Designing a minibinder against a bacterial effector binding domain

The target is a bacterial protein containing a transcription activator effector binding domain, and the sequence used here may be just one domain of it. Its binding site combines aromatic and aliphatic side chains from helices, strands and loops with several charged groups and a stretch of exposed backbone.

Target sequence: MEIKKCVKESFSVIGKEGSTKDGAGFIQKLWEDANSHFHEVAHLAKKDENGNIGGIWGAMSDFSRSFKPWENHFTEGLYLAGVEVADEAEAPAGWVKWTLPGYEYLYVKCTEEDVFVKVLKYMEEQGIELAGAVHDFNCPQENGQGYMFFPICKL

The starting binder, a minibinder of 68 residues: MTKREEVAKLIQEEKKKMIESGLADSITPESIGFSMIKDGISVDELVSDDDGEFTRDDFNELLDEAVK

All structures and outcomes below come from computational prediction, and none has been confirmed by experiment. Each candidate carries one or more substitutions made in the parent, meaning the best design so far, and is compared with that parent.

We begin with D44->L and E45->L, in a binder loop. D44 forms a salt bridge with target K21, though it also lies near the like charge of target E76, while E45 only grazes target G23 and A24. In the prediction, this candidate looks like a far worse binder than the parent. It cannot be placed reliably on the target. Losing the salt bridge and exposing greasy side chains on a polar loop are plausible causes, but the substitutions cannot be judged separately.

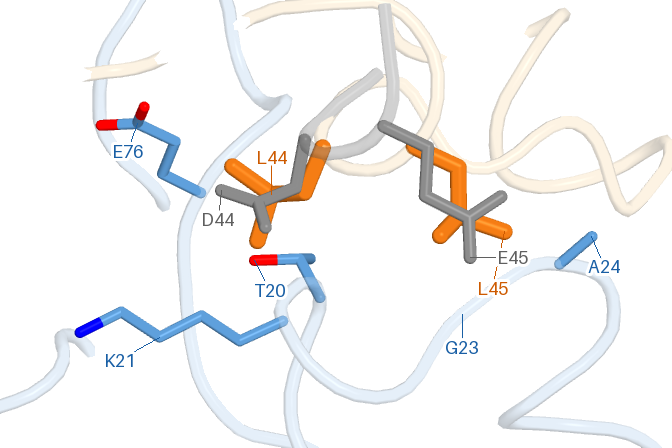
D44->L and E45->L, with old side chains in gray, new ones in orange, and target T20, K21, G23, A24 and E76 in blue. Dashes in these pictures mark polar contacts in a single prediction; a bond that most other predictions lack is treated as absent in the text.

Next is K38->R in binder helix 2, where the lysine makes a salt bridge with target D136. With this substitution, the binder is expected to hold the target less tightly. The arginine merely brushes target M148, and the bridge is gone. Keeping a charge does not guarantee keeping an ion pair, probably because arginine differs from lysine in reach and shape.

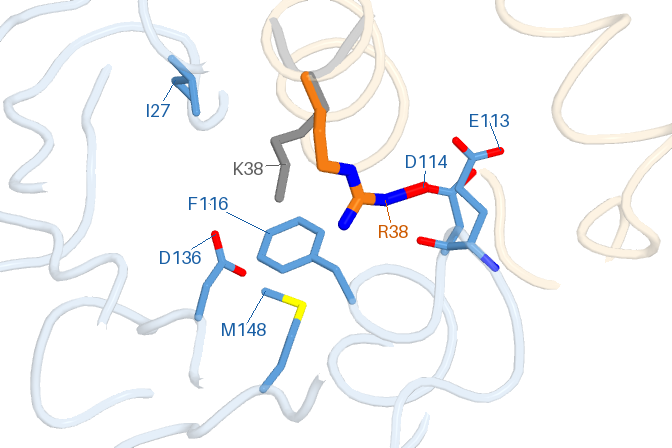
K38->R, shown with target E113, D114, D136 and M148.

On the same helix, F34->M replaces a ring nestled among target M60, W70, F74 and F116. The candidate is predicted to lose a great deal of binding strength relative to the parent. No dependable bound arrangement emerges. Methionine is hydrophobic too, so the inference is that this largely aromatic pocket needs the particular shape of a phenyl ring.

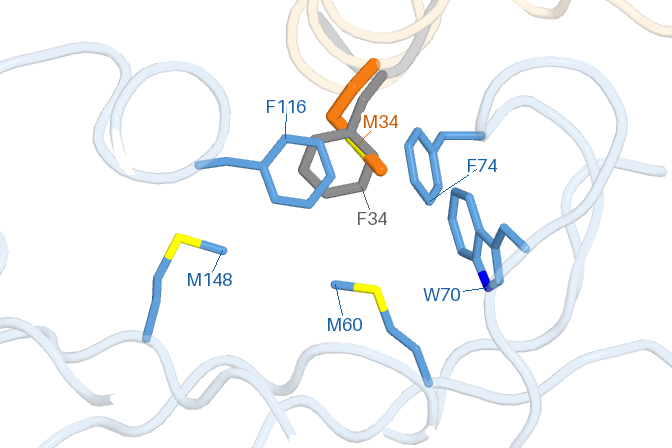
F34->M among target M60, W70, F74, F116 and M148.

Now take S31->N together with F34->Y. Binder S31 rests against target V117, and F34 occupies the pocket just described. By the computation, this candidate probably binds far less strongly. Its position on the target is uncertain. Tyrosine may force a hydroxyl into a nonpolar space, asparagine may crowd V117, or both may happen.

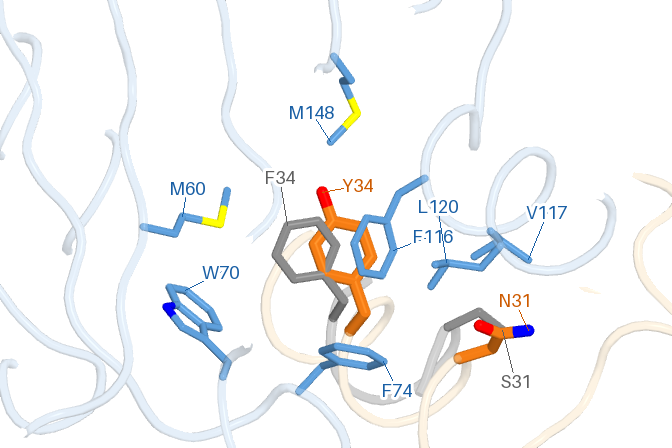
S31->N and F34->Y, with target M60, W70, F74, F116 and V117.

F59->N changes a residue of binder helix 3 that has only a glancing contact with target T75. The predicted outcome is a loss of affinity. N59 makes no lasting target contact. Elsewhere, binder N60 settles against target N72, but binder G40 loses its backbone hydrogen bond to target G25, and binder R56 approaches the like charge of target K21. The phenylalanine may support the binder's own fold, and so position other residues.

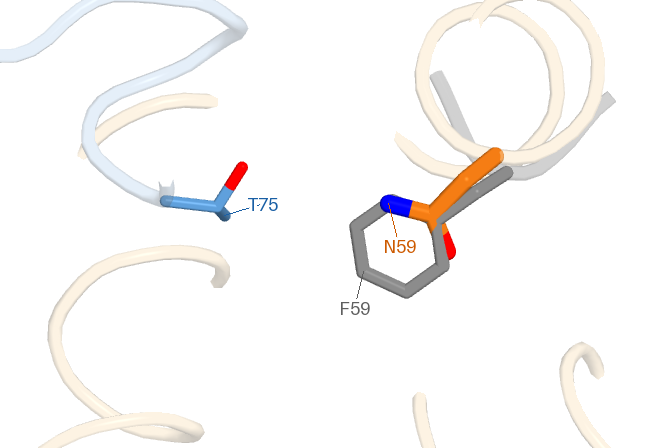
F59->N beside target T75.

Also in helix 3 are N60->F and D64->G. N60 hydrogen bonds to target N72 and lies against target H73, to which D64 makes a hydrogen bond. Checked computationally, the pair looks like a step down. F60 touches N72 and H73, but those hydrogen bonds vanish, as do the bond from binder R56 to target T75 and the contact of binder L63 with H73. A new salt bridge from binder D25 to target K121 apparently cannot compensate, and glycine may also loosen the helix.

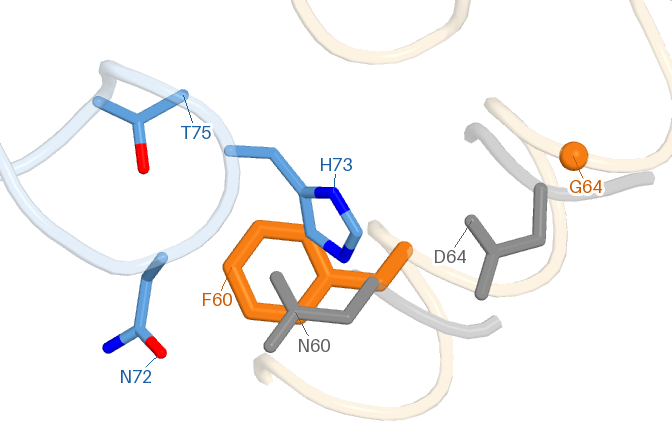
N60->F and D64->G, with target N72, H73 and T75.

The next candidate combines M18->W in helix 1 with V43->D in a loop. M18 leans on target V117, and V43 on target T75. As modelled, it looks like a worse binder than the parent. W18 contacts target D114 instead, and binder L23 comes away from target V117 and K118. D43 gains a backbone hydrogen bond to target T20 and a salt bridge with target K21, but sits near the negative target E76. The new polar contacts seem not to repay the lost hydrophobic packing.

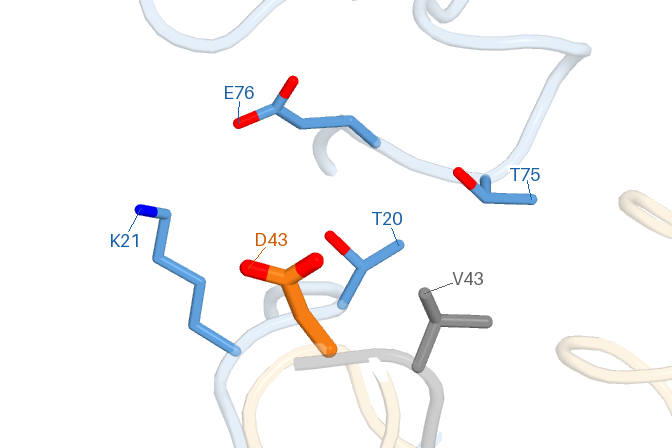
V43->D, with target T20, K21, T75 and E76.

Consider S42->W with D64->Q. Binder S42 lies against target G23 and A24, and D64 hydrogen bonds to target H73. With these substitutions, the prediction is that the binder may well bind far less avidly. There is no trustworthy complex to inspect. Tryptophan may be too bulky so close to the target's backbone, although a contribution from Q64 cannot be excluded.

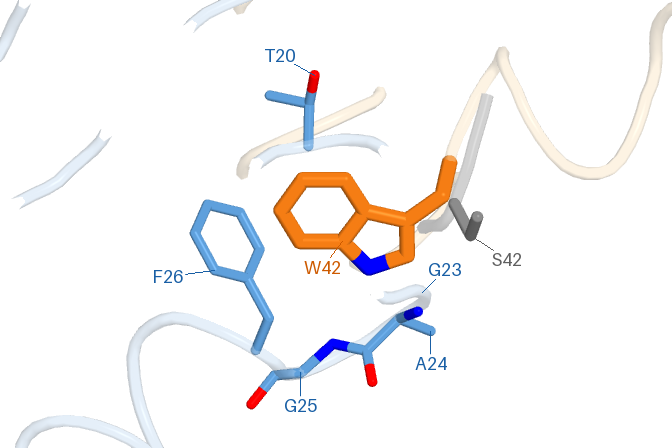
S42->W, with target T20, G23, A24, G25 and F26.

E30->K reverses a charge in helix 2, where the glutamate hydrogen bonds to target H73 and lies against both H73 and F74. Predicted binding is greatly weakened relative to the parent. The lysine still touches both rings but makes no hydrogen bond, which suggests that the carboxylate matters more here than the packing does.

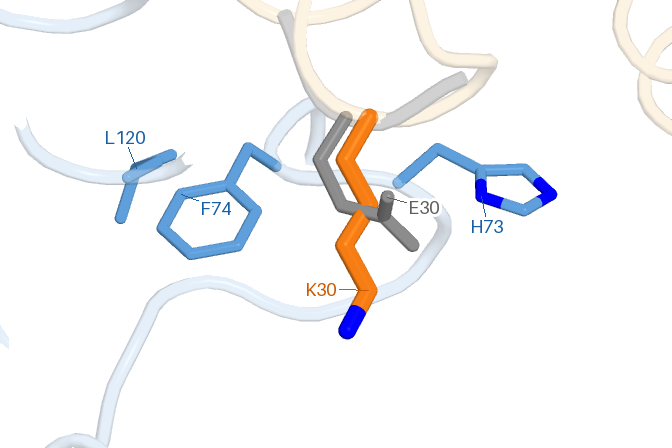
E30->K, with target H73, F74 and L120.

Now E30->D is paired with K38->R. In the parent, E30 hydrogen bonds to target H73 and K38 pairs with target D136. This candidate probably binds more strongly, according to the computation, and it becomes the parent. D30 keeps the hydrogen bond and the contact with target F74, while R38 only skims target E113 and D114. Binder D25 gains a backbone hydrogen bond to target K121, although S26 leaves K121 and F34 draws away from target M60 and W70. Since K38->R alone was unfavorable, the shorter acid may be what helps, but E30->D is not tested alone and the two could act together.

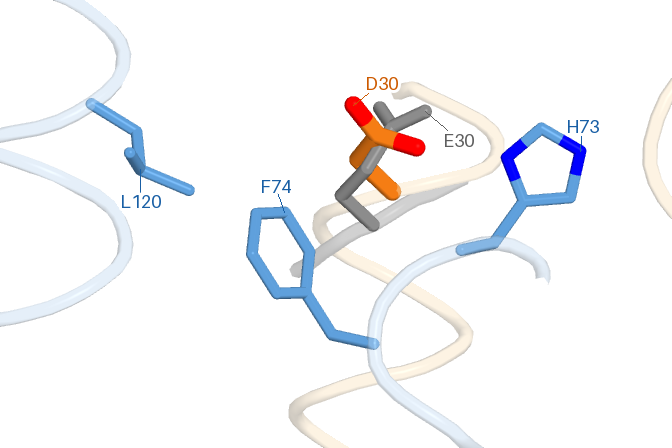
E30->D, with target H73, F74 and L120.

G33->H adds a side chain in helix 2, where the glycine makes faint contact with target H73, F74 and T75. The predicted outcome is a large loss of affinity. The binder finds no well-defined placement. Glycine probably lets the helix approach this target loop closely, leaving no room for a ring.

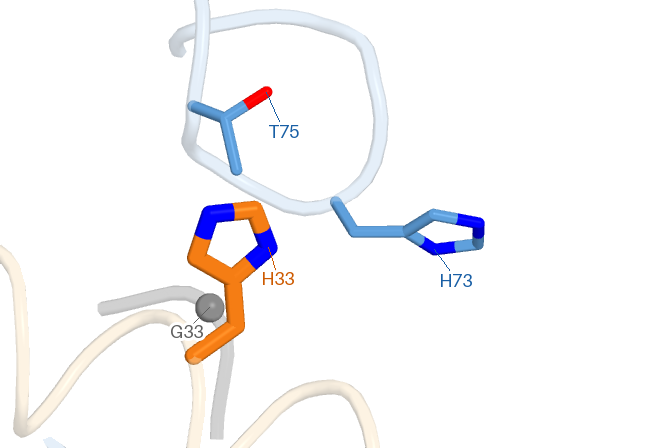
G33->H beside target H73 and T75.

S26->A alters a loop serine that lightly touches target V117 and K121. Checked computationally, it looks about even with the parent, and it is not carried forward. The alanine rests against K121, and binder D25 gains a salt bridge to the same lysine. The hydroxyl appears dispensable, and added contacts need not add predicted affinity.

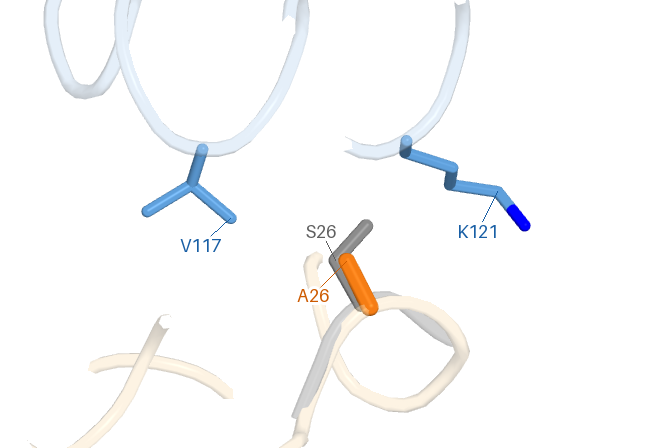
S26->A, with target V117 and K121.

D30->R replaces the aspartate that hydrogen bonds to target H73 and touches target F74. The modelled candidate looks like a much worse binder than the parent. It has no reliable binding geometry. Taken with the lysine result, this suggests that position 30 needs an acidic hydrogen bond acceptor and tolerates long positive side chains poorly.

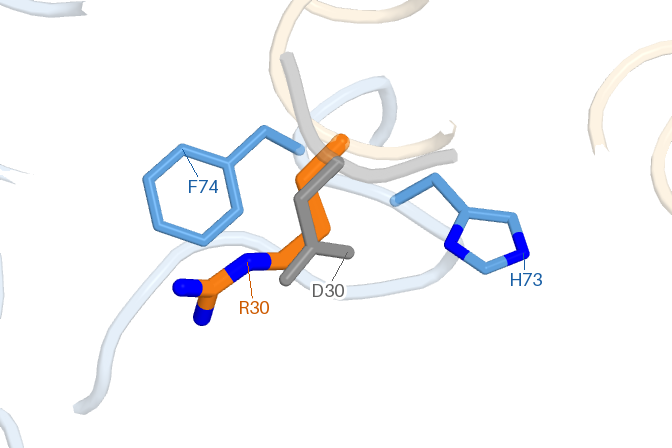
D30->R, with target H73 and F74.

In helix 3, L63->F enlarges a side chain that sits against target H73. With it, the binder is expected to bind less avidly. F63 still touches H73. Binder D25 loses its backbone hydrogen bond to target K121, yet other contacts appear, including a salt bridge from binder R38 to target D136. The contacts do not readily explain this result.

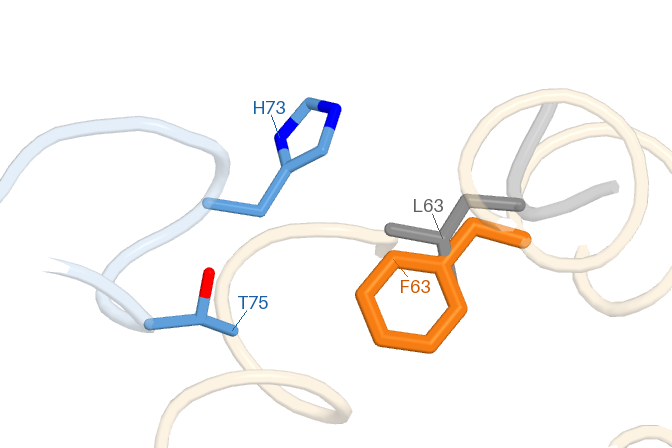
L63->F, with target H73 and T75.

I37->V shortens a side chain in helix 2 that lies against target W70 and T75. Predicted binding improves relative to the parent, and this candidate takes its place. Valine keeps both contacts, while binder F34 regains target M60 and W70, and binder S26 returns to target K121. Removing one carbon plausibly lets the nearby phenylalanine seat more fully in its pocket.

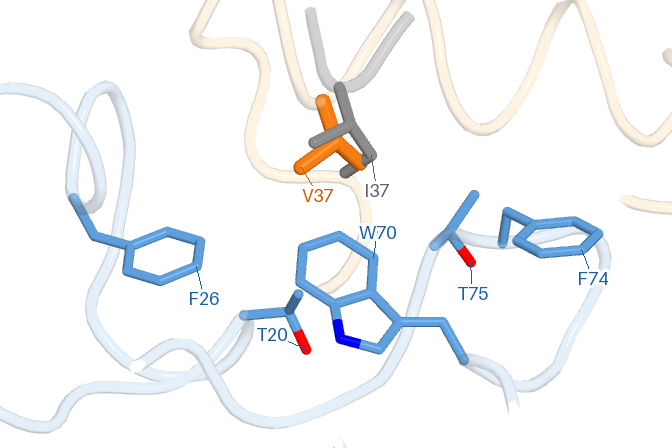
I37->V, with target F26, W70, F74 and T75.

R56->M removes a charge from helix 3. The arginine lies along target N72 and E76, hydrogen bonds to target T75, and forms a salt bridge with E76. The candidate is predicted to bind less strongly. Methionine preserves the packing but neither polar interaction, and binder F34 slips from target M60 and W70. The guanidinium group probably helps anchor this side of the binder.

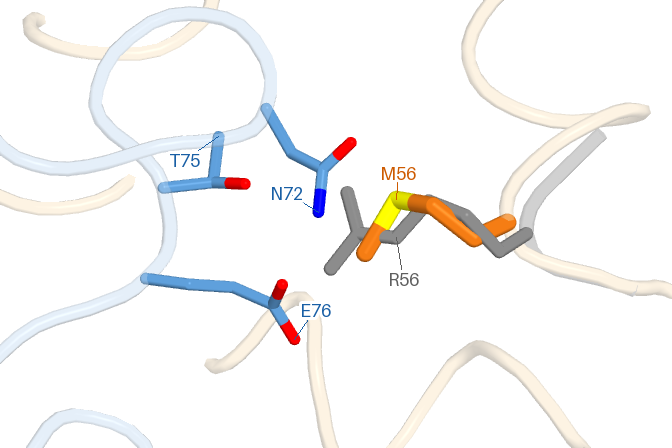
R56->M, with target N72, T75 and E76.

S21->D and S42->T come together. Binder S21, in helix 1, hydrogen bonds to target E113, and S42 lies against target G23 and A24. The computed outcome is a loss of affinity. D21 now sets a negative charge beside E113, while T42 touches target G23 and F26, and binder E45 gains a hydrogen bond to the backbone of A24. Repulsion replacing a hydrogen bond is a reasonable explanation, though the threonine's share is unknown.

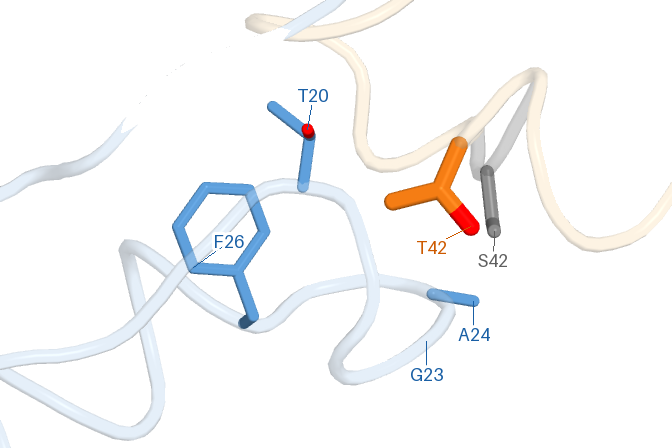
S42->T, with target T20, G23, A24 and F26.

G40->L and E45->N both fall in a binder loop. G40 makes a backbone-to-backbone hydrogen bond with target G25, and E45 grazes target G23 and A24. Checked computationally, the pair looks like a large step down. L40 only brushes A24 and G25, and N45 has no persistent contact. Binder M18 also loses target V117, and F34 loses target M60 and W70. Glycine may permit a backbone shape that leucine cannot easily adopt, though neither substitution is isolated here.

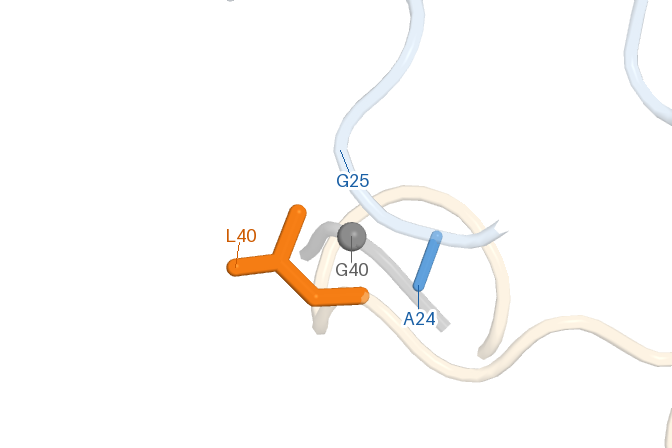
G40->L, with target A24 and G25.

The best design overall carries E30->D, I37->V and K38->R. It is predicted to bind far better than the starting binder, and its interface is modelled with confidence.

Final sequence: MTKREEVAKLIQEEKKKMIESGLADSITPDSIGFSMVRDGISVDELVSDDDGEFTRDDFNELLDEAVK

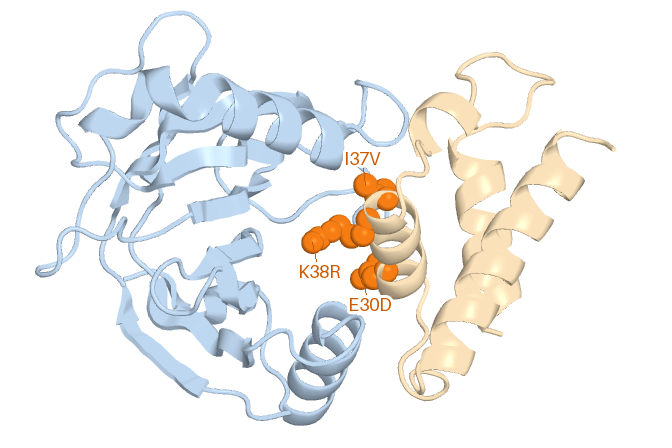
The whole final complex, with the target in pale blue, the binder in pale orange, and the side chains changed by E30->D, I37->V and K38->R as orange spheres.

What, then, does this target want from a binder? The predictions favor a closely fitted helix 2, with phenylalanine at 34 in the pocket of target M60, W70, F74, F116 and M148, glycine at 33, and valine over isoleucine at 37. They favor an acid at binder position 30 for target H73, and arginine at 56 for target T75 and E76. Binder R38 reaches target D136 in the final model, but that bridge comes and goes, and arginine shows no advantage on its own.

Around this center the evidence comes mostly from paired substitutions and is less certain. The favored design keeps hydrophobic M18 and L23 against target V117, S21 bonded to target E113, and a loop in which G40 meets the target's backbone, S42 stays small and D44 pairs with target K21. In helix 3, F59 and L63 are each preferred to the replacement tried. The predictions argue against a positive charge at 30, added bulk where the binder runs close to target loops, an acid facing target E113, and trading hydrogen bonds or salt bridges for hydrophobic contact alone.